Client: A leucine on a helix of the Bacillota toxin RelG lies ringed by the hydrophobic side chains of a 70-residue minibinder.

The target is: MYYKVIYSKEAFKQLKKMDNHNKLYILSWIDKNLEDCNDPYERGKSLKEQFEGSIRYRVGDYRIITDIQVDKSLILVVNIEHRSKVYR

The starting binder is: SEAKKELIAILEKFIKALKTGASEDVFNDIAKEYQKFADKGFDATALIEDASEEYRRALSLLKRFAEINQ

The two are predicted to dock like this:
Amino acid sequence: MYYKVIYSKEAFKQLKKMDNHNKLYILSWIDKNLEDCNDPYERGKSLKEQFEGSIRYRVGDYRIITDIQVDKSLILVVNIEHRSKVYR
Amino acid sequence: SEAKKELIAILEKFIKALKTGASEDVFNDIAKEYQKFADKGFDATALIEDASEEYRRALSLLKRFAEINQ
Repeated sequence: MYYKVIYSKEAFKQLKKMDNHNKLYILSWIDKNLEDCNDPYERGKSLKEQFEGSIRYRVGDYRIITDIQVDKSLILVVNIEHRSKVYR
Repeated sequence: SEAKKELIAILEKFIKALKTGASEDVFNDIAKEYQKFADKGFDATALIEDASEEYRRALSLLKRFAEINQ
């Protein structure tokens, strides 16, 4: 079973506002680690925040918040947060 | 074949830009070049289906990048 990545409208807007270096860094990470992966939960282990298919991934100075739809084999990128705004 | 050559030339620019850490302007220009190519209506994935994994991955990334930069 392999997962496909889709992006929310909000995640799309957030990526659009980033400089190209950070945008491409995040997109490349997602392509390598989430696109066509067989276990999105293994990649999210460093962030132990998992509520009914919700996973956060740490990518450099960003967190990628996702919704894992197991029955559809989809990873929805919901939101992308910069770590400087997130305490702890 | 002409479309395939054009697409590969764009992808080679993109791969080089990624490897060398090119400026914002270079990436913006590549995105615009891809957007013009895509507006012609070709199925880019099909055109390079038989190309190397490096080119196929580069296309996947460039599609997302250009889509976001529209």

Consultant: That is target L24. Every structure and outcome we discuss is a computational prediction, and none comes from an assay.

Client: The first step makes L18→I and I68→Y. Binder L18, in helix 1, grazes target L24, while I68, in helix 4, nestles among target F12, L15, K16, K23 and L27. What happens?

Consultant: Predicted affinity decreases sharply, and no reliable binding arrangement emerges. A ring may overfill the hollow around position 68, though either replacement could be responsible.

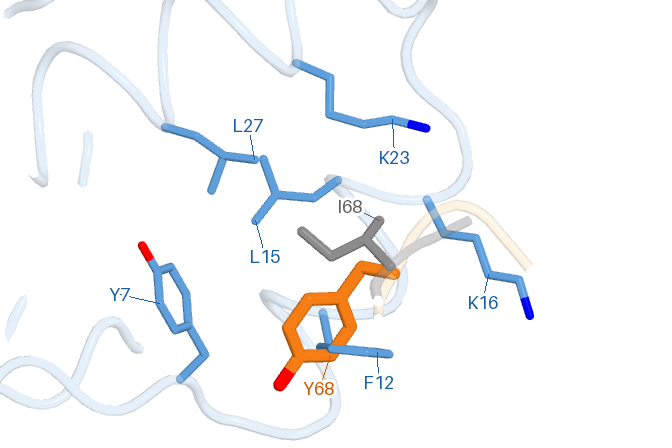
I68→Y overlaid on the earlier pose near target F12, L15 and K23, with the old side chain gray, the new orange and target residues blue. Here and below, any dashes link polar atoms that lie close in one sampled model; the discussion ignores those that don't recur across predictions.

Client: What about R57→S and S60→Y in helix 4? R57 forms a salt bridge with target D31, and S60 hydrogen-bonds to it.

Consultant: There is a large decrease in predicted affinity, and the binder's placement becomes uncertain. Removing both partners of D31 plausibly loosens this polar anchor.

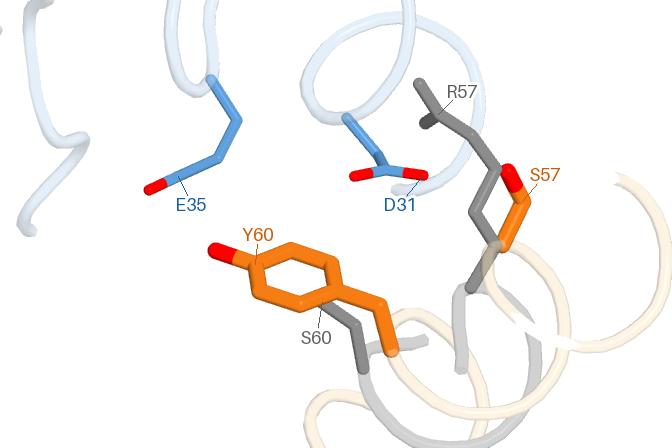
R57→S and S60→Y beside target D31 and E35.

Client: Take R57→H, at that salt bridge, with E24→D and Q35→R in helix 2. E24 hydrogen-bonds to target N20 beside acidic D19; Q35 has no lasting contact.

Consultant: Predicted affinity increases, making this the current lead. Binder D24 still bonds to N20, though binder N28 stops doing so. H57 hydrogen-bonds to target S28 and D31 and touches K32. Less repulsion from D19 or the ring's broader contact could explain the gain.

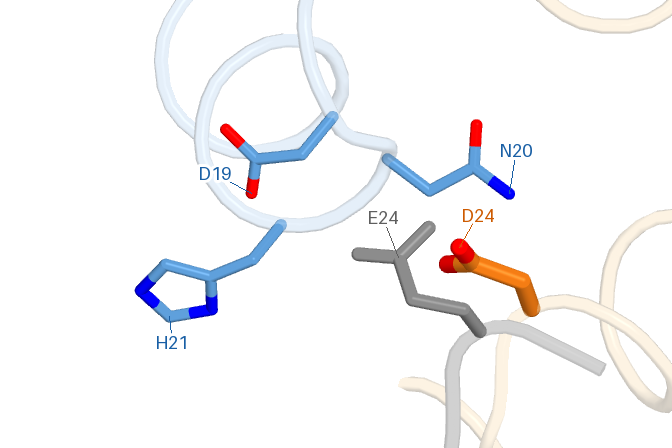
E24→D near target D19, N20 and H21.

Client: And L18→F with I68→V? L18 now rests on target L24, and I68 fills its hollow.

Consultant: Predicted affinity decreases greatly. F18 keeps the L24 contact, but V68 falls short of target L27. An underfilled hollow or crowding at position 18 may be the cause.

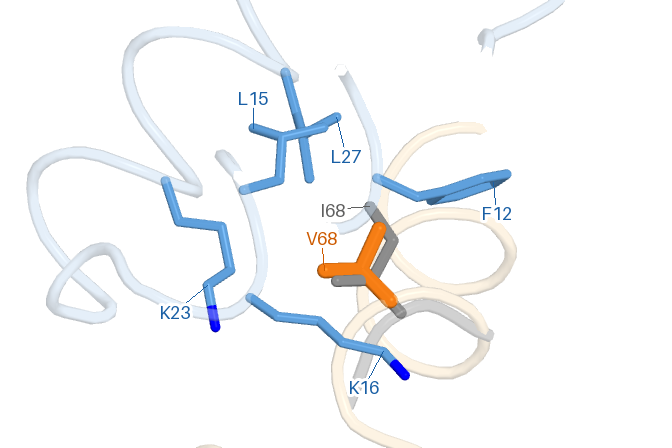
I68→V among target F12, L15, K16, K23 and L27.

Client: Next come F14→M, F65→R and I68→T. Besides I68 in its hollow, that involves F14 in helix 1, touching target L24, and F65 in helix 4, lying across target N20, K23 and L24.

Consultant: The decrease in predicted affinity is steep, with no dependable model of the complex. Charged and polar groups probably suit this largely greasy patch poorly.

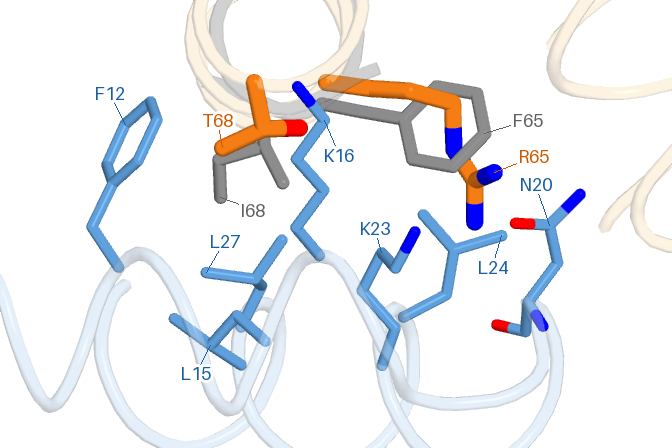
I68→T and F65→R overlaid on the earlier pose near target F12, K23 and L24.

Client: How does T45→K fare? T45, in helix 3, has no consistent target contact.

Consultant: Predicted affinity is essentially unchanged, so T45 stays. K45 approaches target K4, but solvent presumably screens the like charges.

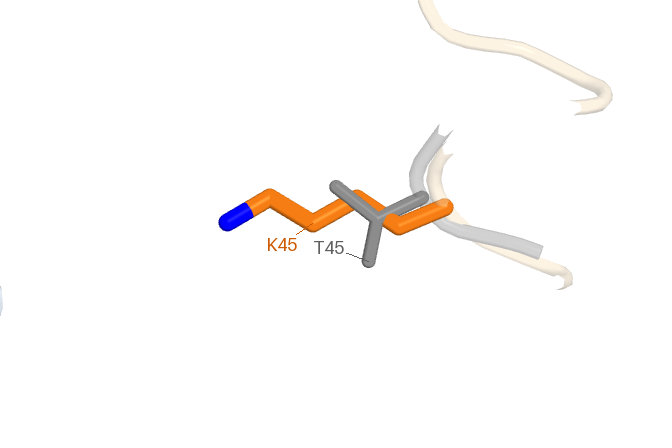
T45→K, with no target residue near enough to draw.

Client: What of F65→W alone, over target N20, K23 and L24?

Consultant: Predicted affinity decreases markedly, and the binder finds no convincing position. The larger ring probably does not fit.

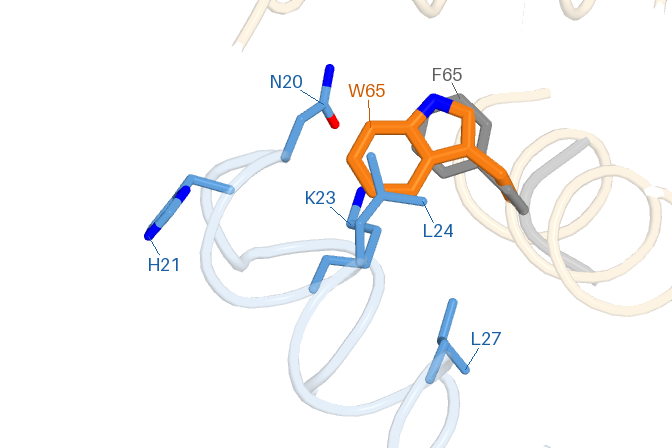
F65→W overlaid on the earlier pose near target N20, K23 and L24.

Client: This step pairs F27→L in helix 2 with R64→K in helix 4. Binder F27 touches target L24; R64 lies against target Y7 and L27.

Consultant: Predicted affinity increases, and both replacements join the current lead. Each keeps its partners, so the contacts do not explain the gain.

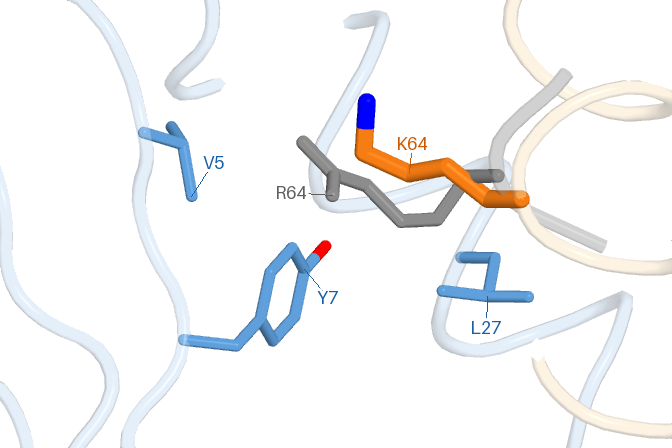
R64→K beside target V5, Y7 and L27.

Client: And F65→L, again where the ring covers target N20, K23 and L24?

Consultant: It brings a large decrease in predicted affinity. L65 reaches only L24, binder L61 loses that residue, and the bonds around N20 rearrange. A flat ring seems to span this surface better than a branched chain.

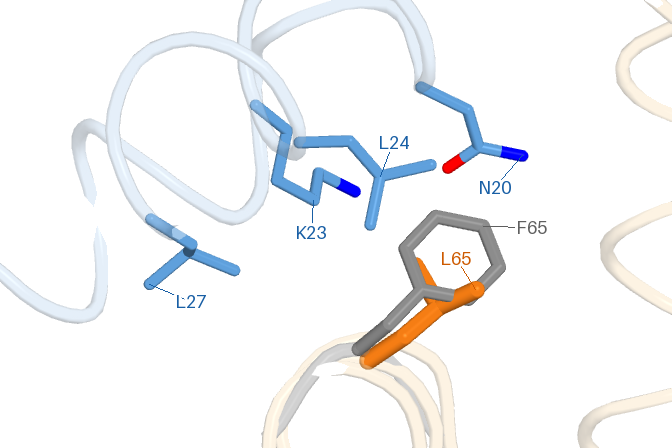
F65→L facing target N20, K23, L24 and L27.

Client: Suppose binder L27, resting on target L24, reverts through L27→F?

Consultant: Predicted affinity decreases, so the binder keeps L27. F27 also touches L24, but the smaller residue perhaps fits more comfortably. This isolates a benefit at position 27, while leaving the value of R64→K unsettled.

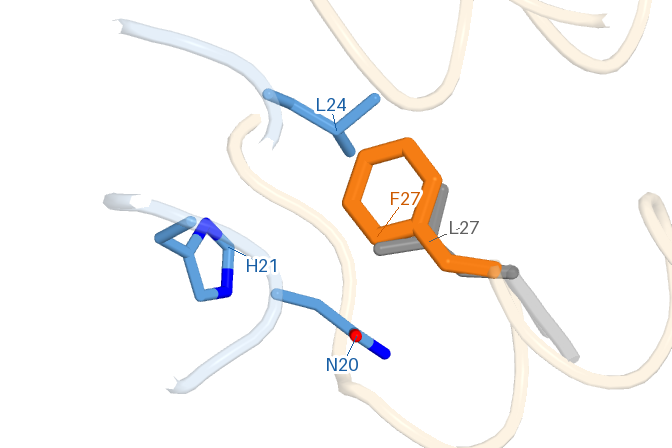
Binder L27→F near target N20, H21 and L24.

Client: Now D24→N with F65→Y. Binder D24 hydrogen-bonds to target N20, which F65 covers along with K23 and L24.

Consultant: Predicted affinity decreases steeply, leaving no trustworthy arrangement to inspect. The added hydroxyl may be hard to bury, though losing the charge at position 24 could also matter.

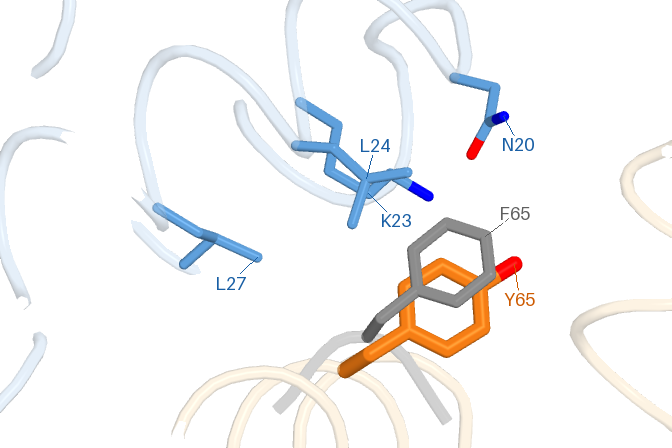
F65→Y beside target N20, K23, L24 and L27.

Client: What does L61→V do? In helix 4, L61 touches target L24, L27 and S28.

Consultant: It increases predicted affinity and enters the current lead. V61 retains target L27 and S28 but leaves L24. Binder H57 loses its S28 hydrogen bond, and D24 sits less closely against N20. Those losses cannot explain the gain; possibly the smaller side chain relieves crowding.

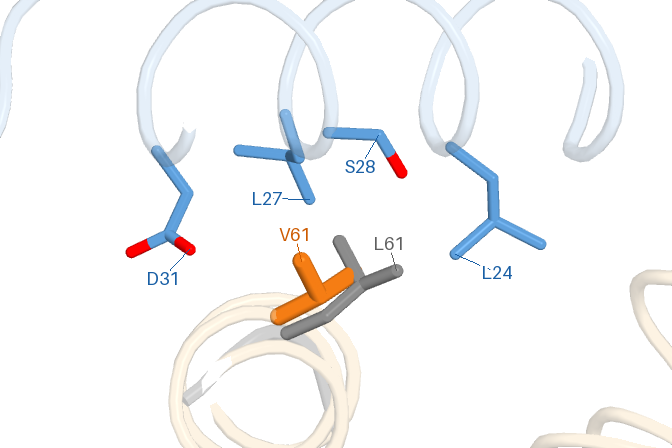
L61→V near target L24, L27, S28 and D31.

Client: Consider I68→E and N69→Q at the end of helix 4. I68 occupies the hollow, and N69 hydrogen-bonds to target N20 and K23.

Consultant: Predicted affinity decreases heavily. Salt bridges form from E68 to target K23 and from binder K64 to target E35, but E68 loses target L15 and L27, and Q69 only brushes its partners. The charge pairs apparently cannot repay the lost packing and hydrogen bonds.

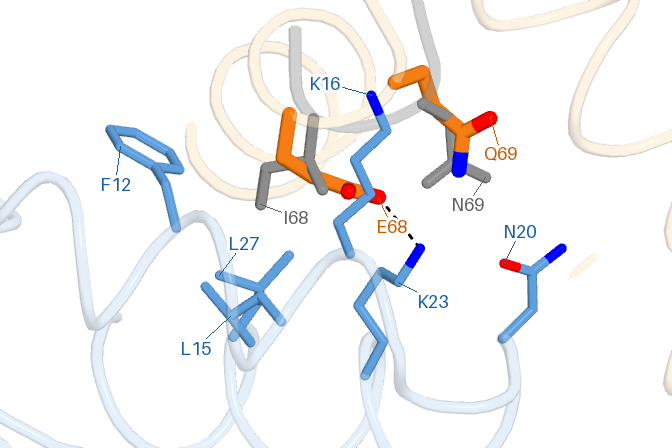
I68→E and N69→Q near target F12, L15, N20 and K23.

Client: How about L18→V, K64→D and F65→Y? L18 and F65 both meet target L24, while K64 lies along target Y7 and L27.

Consultant: A sharp decrease in predicted affinity follows. Y65 keeps the ring's contacts and adds a hydrogen bond to target N20, but V18 hardly reaches L24 and D64 loses Y7. The shorter side chains may cost more than that bond returns.

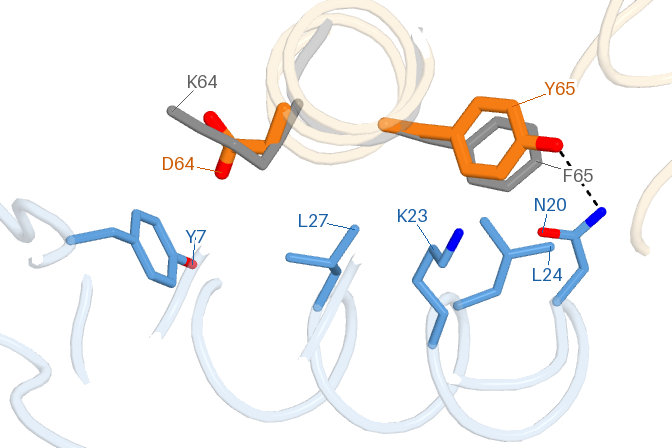
F65→Y and K64→D near target Y7, N20 and L27.

Client: And S60→T, where S60 hydrogen-bonds to target D31?

Consultant: Predicted affinity holds about level, and S60 remains. T60 trades the bond for simple contact, while binder R56 gains a salt bridge to D31 and acidic binder E53 comes near it. These effects may cancel.

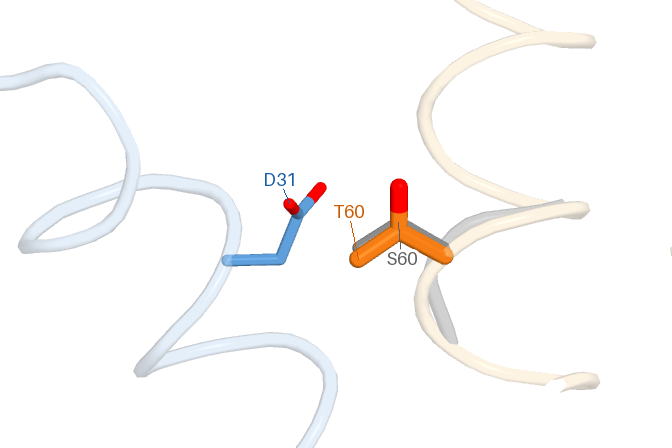
S60→T beside target D31.

Client: Then K64→N with F65→M? K64 contacts target Y7 and L27; F65 spans target N20, K23 and L24.

Consultant: Predicted affinity decreases substantially. N64 keeps only L27, and M65 only L24. This resembles F65→L, suggesting that hydrophobicity without the ring is insufficient, although position 64 may contribute.

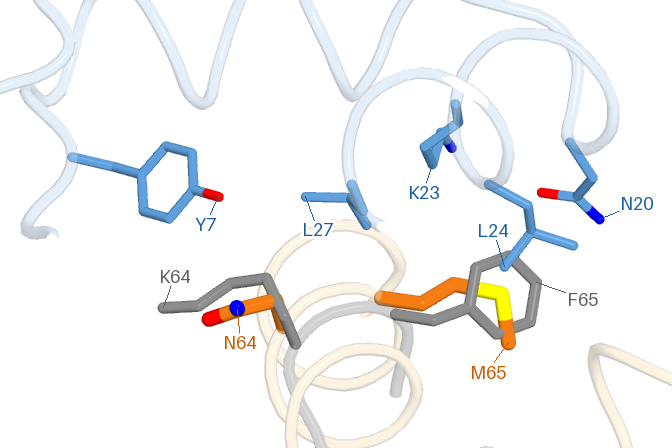
F65→M and K64→N near target Y7, K23, L24 and L27.

Client: Another step combines K5→E, L18→Q and F65→L. Binder K5, in helix 1, has no stable target partner; L18 and F65 share target L24.

Consultant: Here predicted affinity decreases by a wide margin. E5 stays unengaged, Q18 skims target L24 and S28, and L65 holds only L24. F65→L was costly alone, so it may account for much of this.

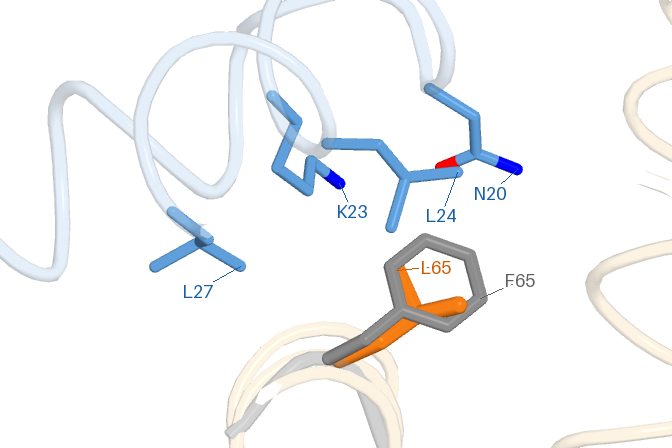
F65→L against target N20, K23, L24 and L27.

Client: What follows from H57→D? H57 rests against target S28, D31 and K32, hydrogen-bonding to D31.

Consultant: Predicted affinity decreases. D57 puts a negative charge beside D31, and binder V61 shifts from target L27 and S28 onto D31. Repulsion likely disturbs this stretch of helix 4.

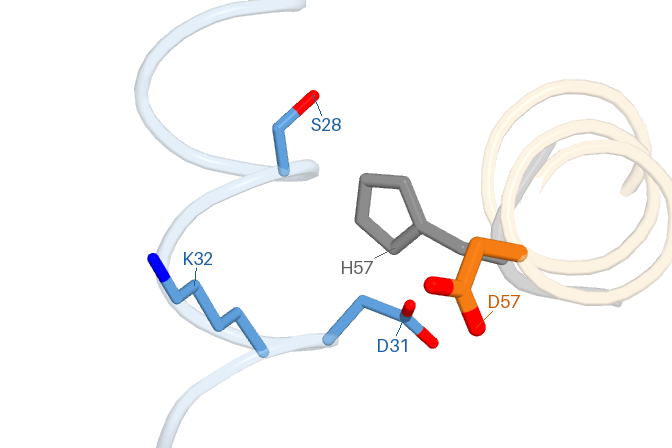
H57→D near target S28, D31 and K32.

Client: And F14→T, L27→M and I68→R? Binder F14 and L27 touch target L24, and I68 sits in the hollow by target F12 and L15.

Consultant: Predicted affinity decreases severely, and the binding geometry is unresolved. R68 would bring positive charge near target K16 and K23, and T14 might uncover L24, but the effects cannot be separated.

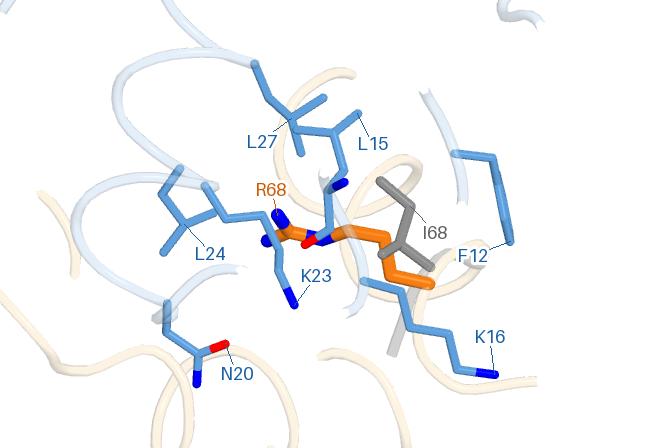
I68→R overlaid on the earlier pose near target F12, L15, K16 and K23.

Client: Which design comes out best overall?

Consultant: The one carrying E24→D, F27→L, Q35→R, R57→H, L61→V and R64→K. Its predicted affinity is far above that of the start, and its interface is confidently modelled.

Its sequence is: SEAKKELIAILEKFIKALKTGASDDVLNDIAKEYRKFADKGFDATALIEDASEEYRHALSVLKKFAEINQ

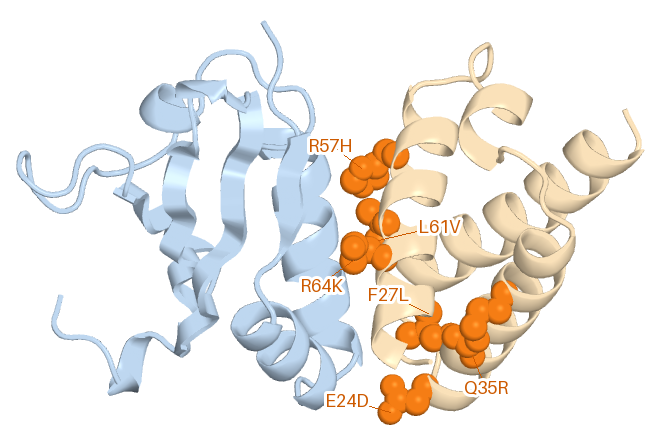
The final complex, with the target pale blue, the binder pale orange and side chains that differ from the start as orange spheres.

Client: So what does this target want from a binder?

Consultant: The predictions favor a closely fitted hydrophobic center: F65 across target N20, K23 and L24, I68 in the neighboring hollow, and binder F14, L18 and L27 around target L24. The case for F65 is the most direct, since I68 only ever changes alongside other residues. Modest size is preferred at binder L27 and V61, and position 64 appears to suit a long chain that reaches target Y7.

At the edges, they favor hydrogen bonds from binder D24 and N69 to target N20, and from H57 and S60 to target D31. They argue against an acid at position 57, enlarging or removing the ring at 65, and probably any charged, shorter or bulkier residue at 68.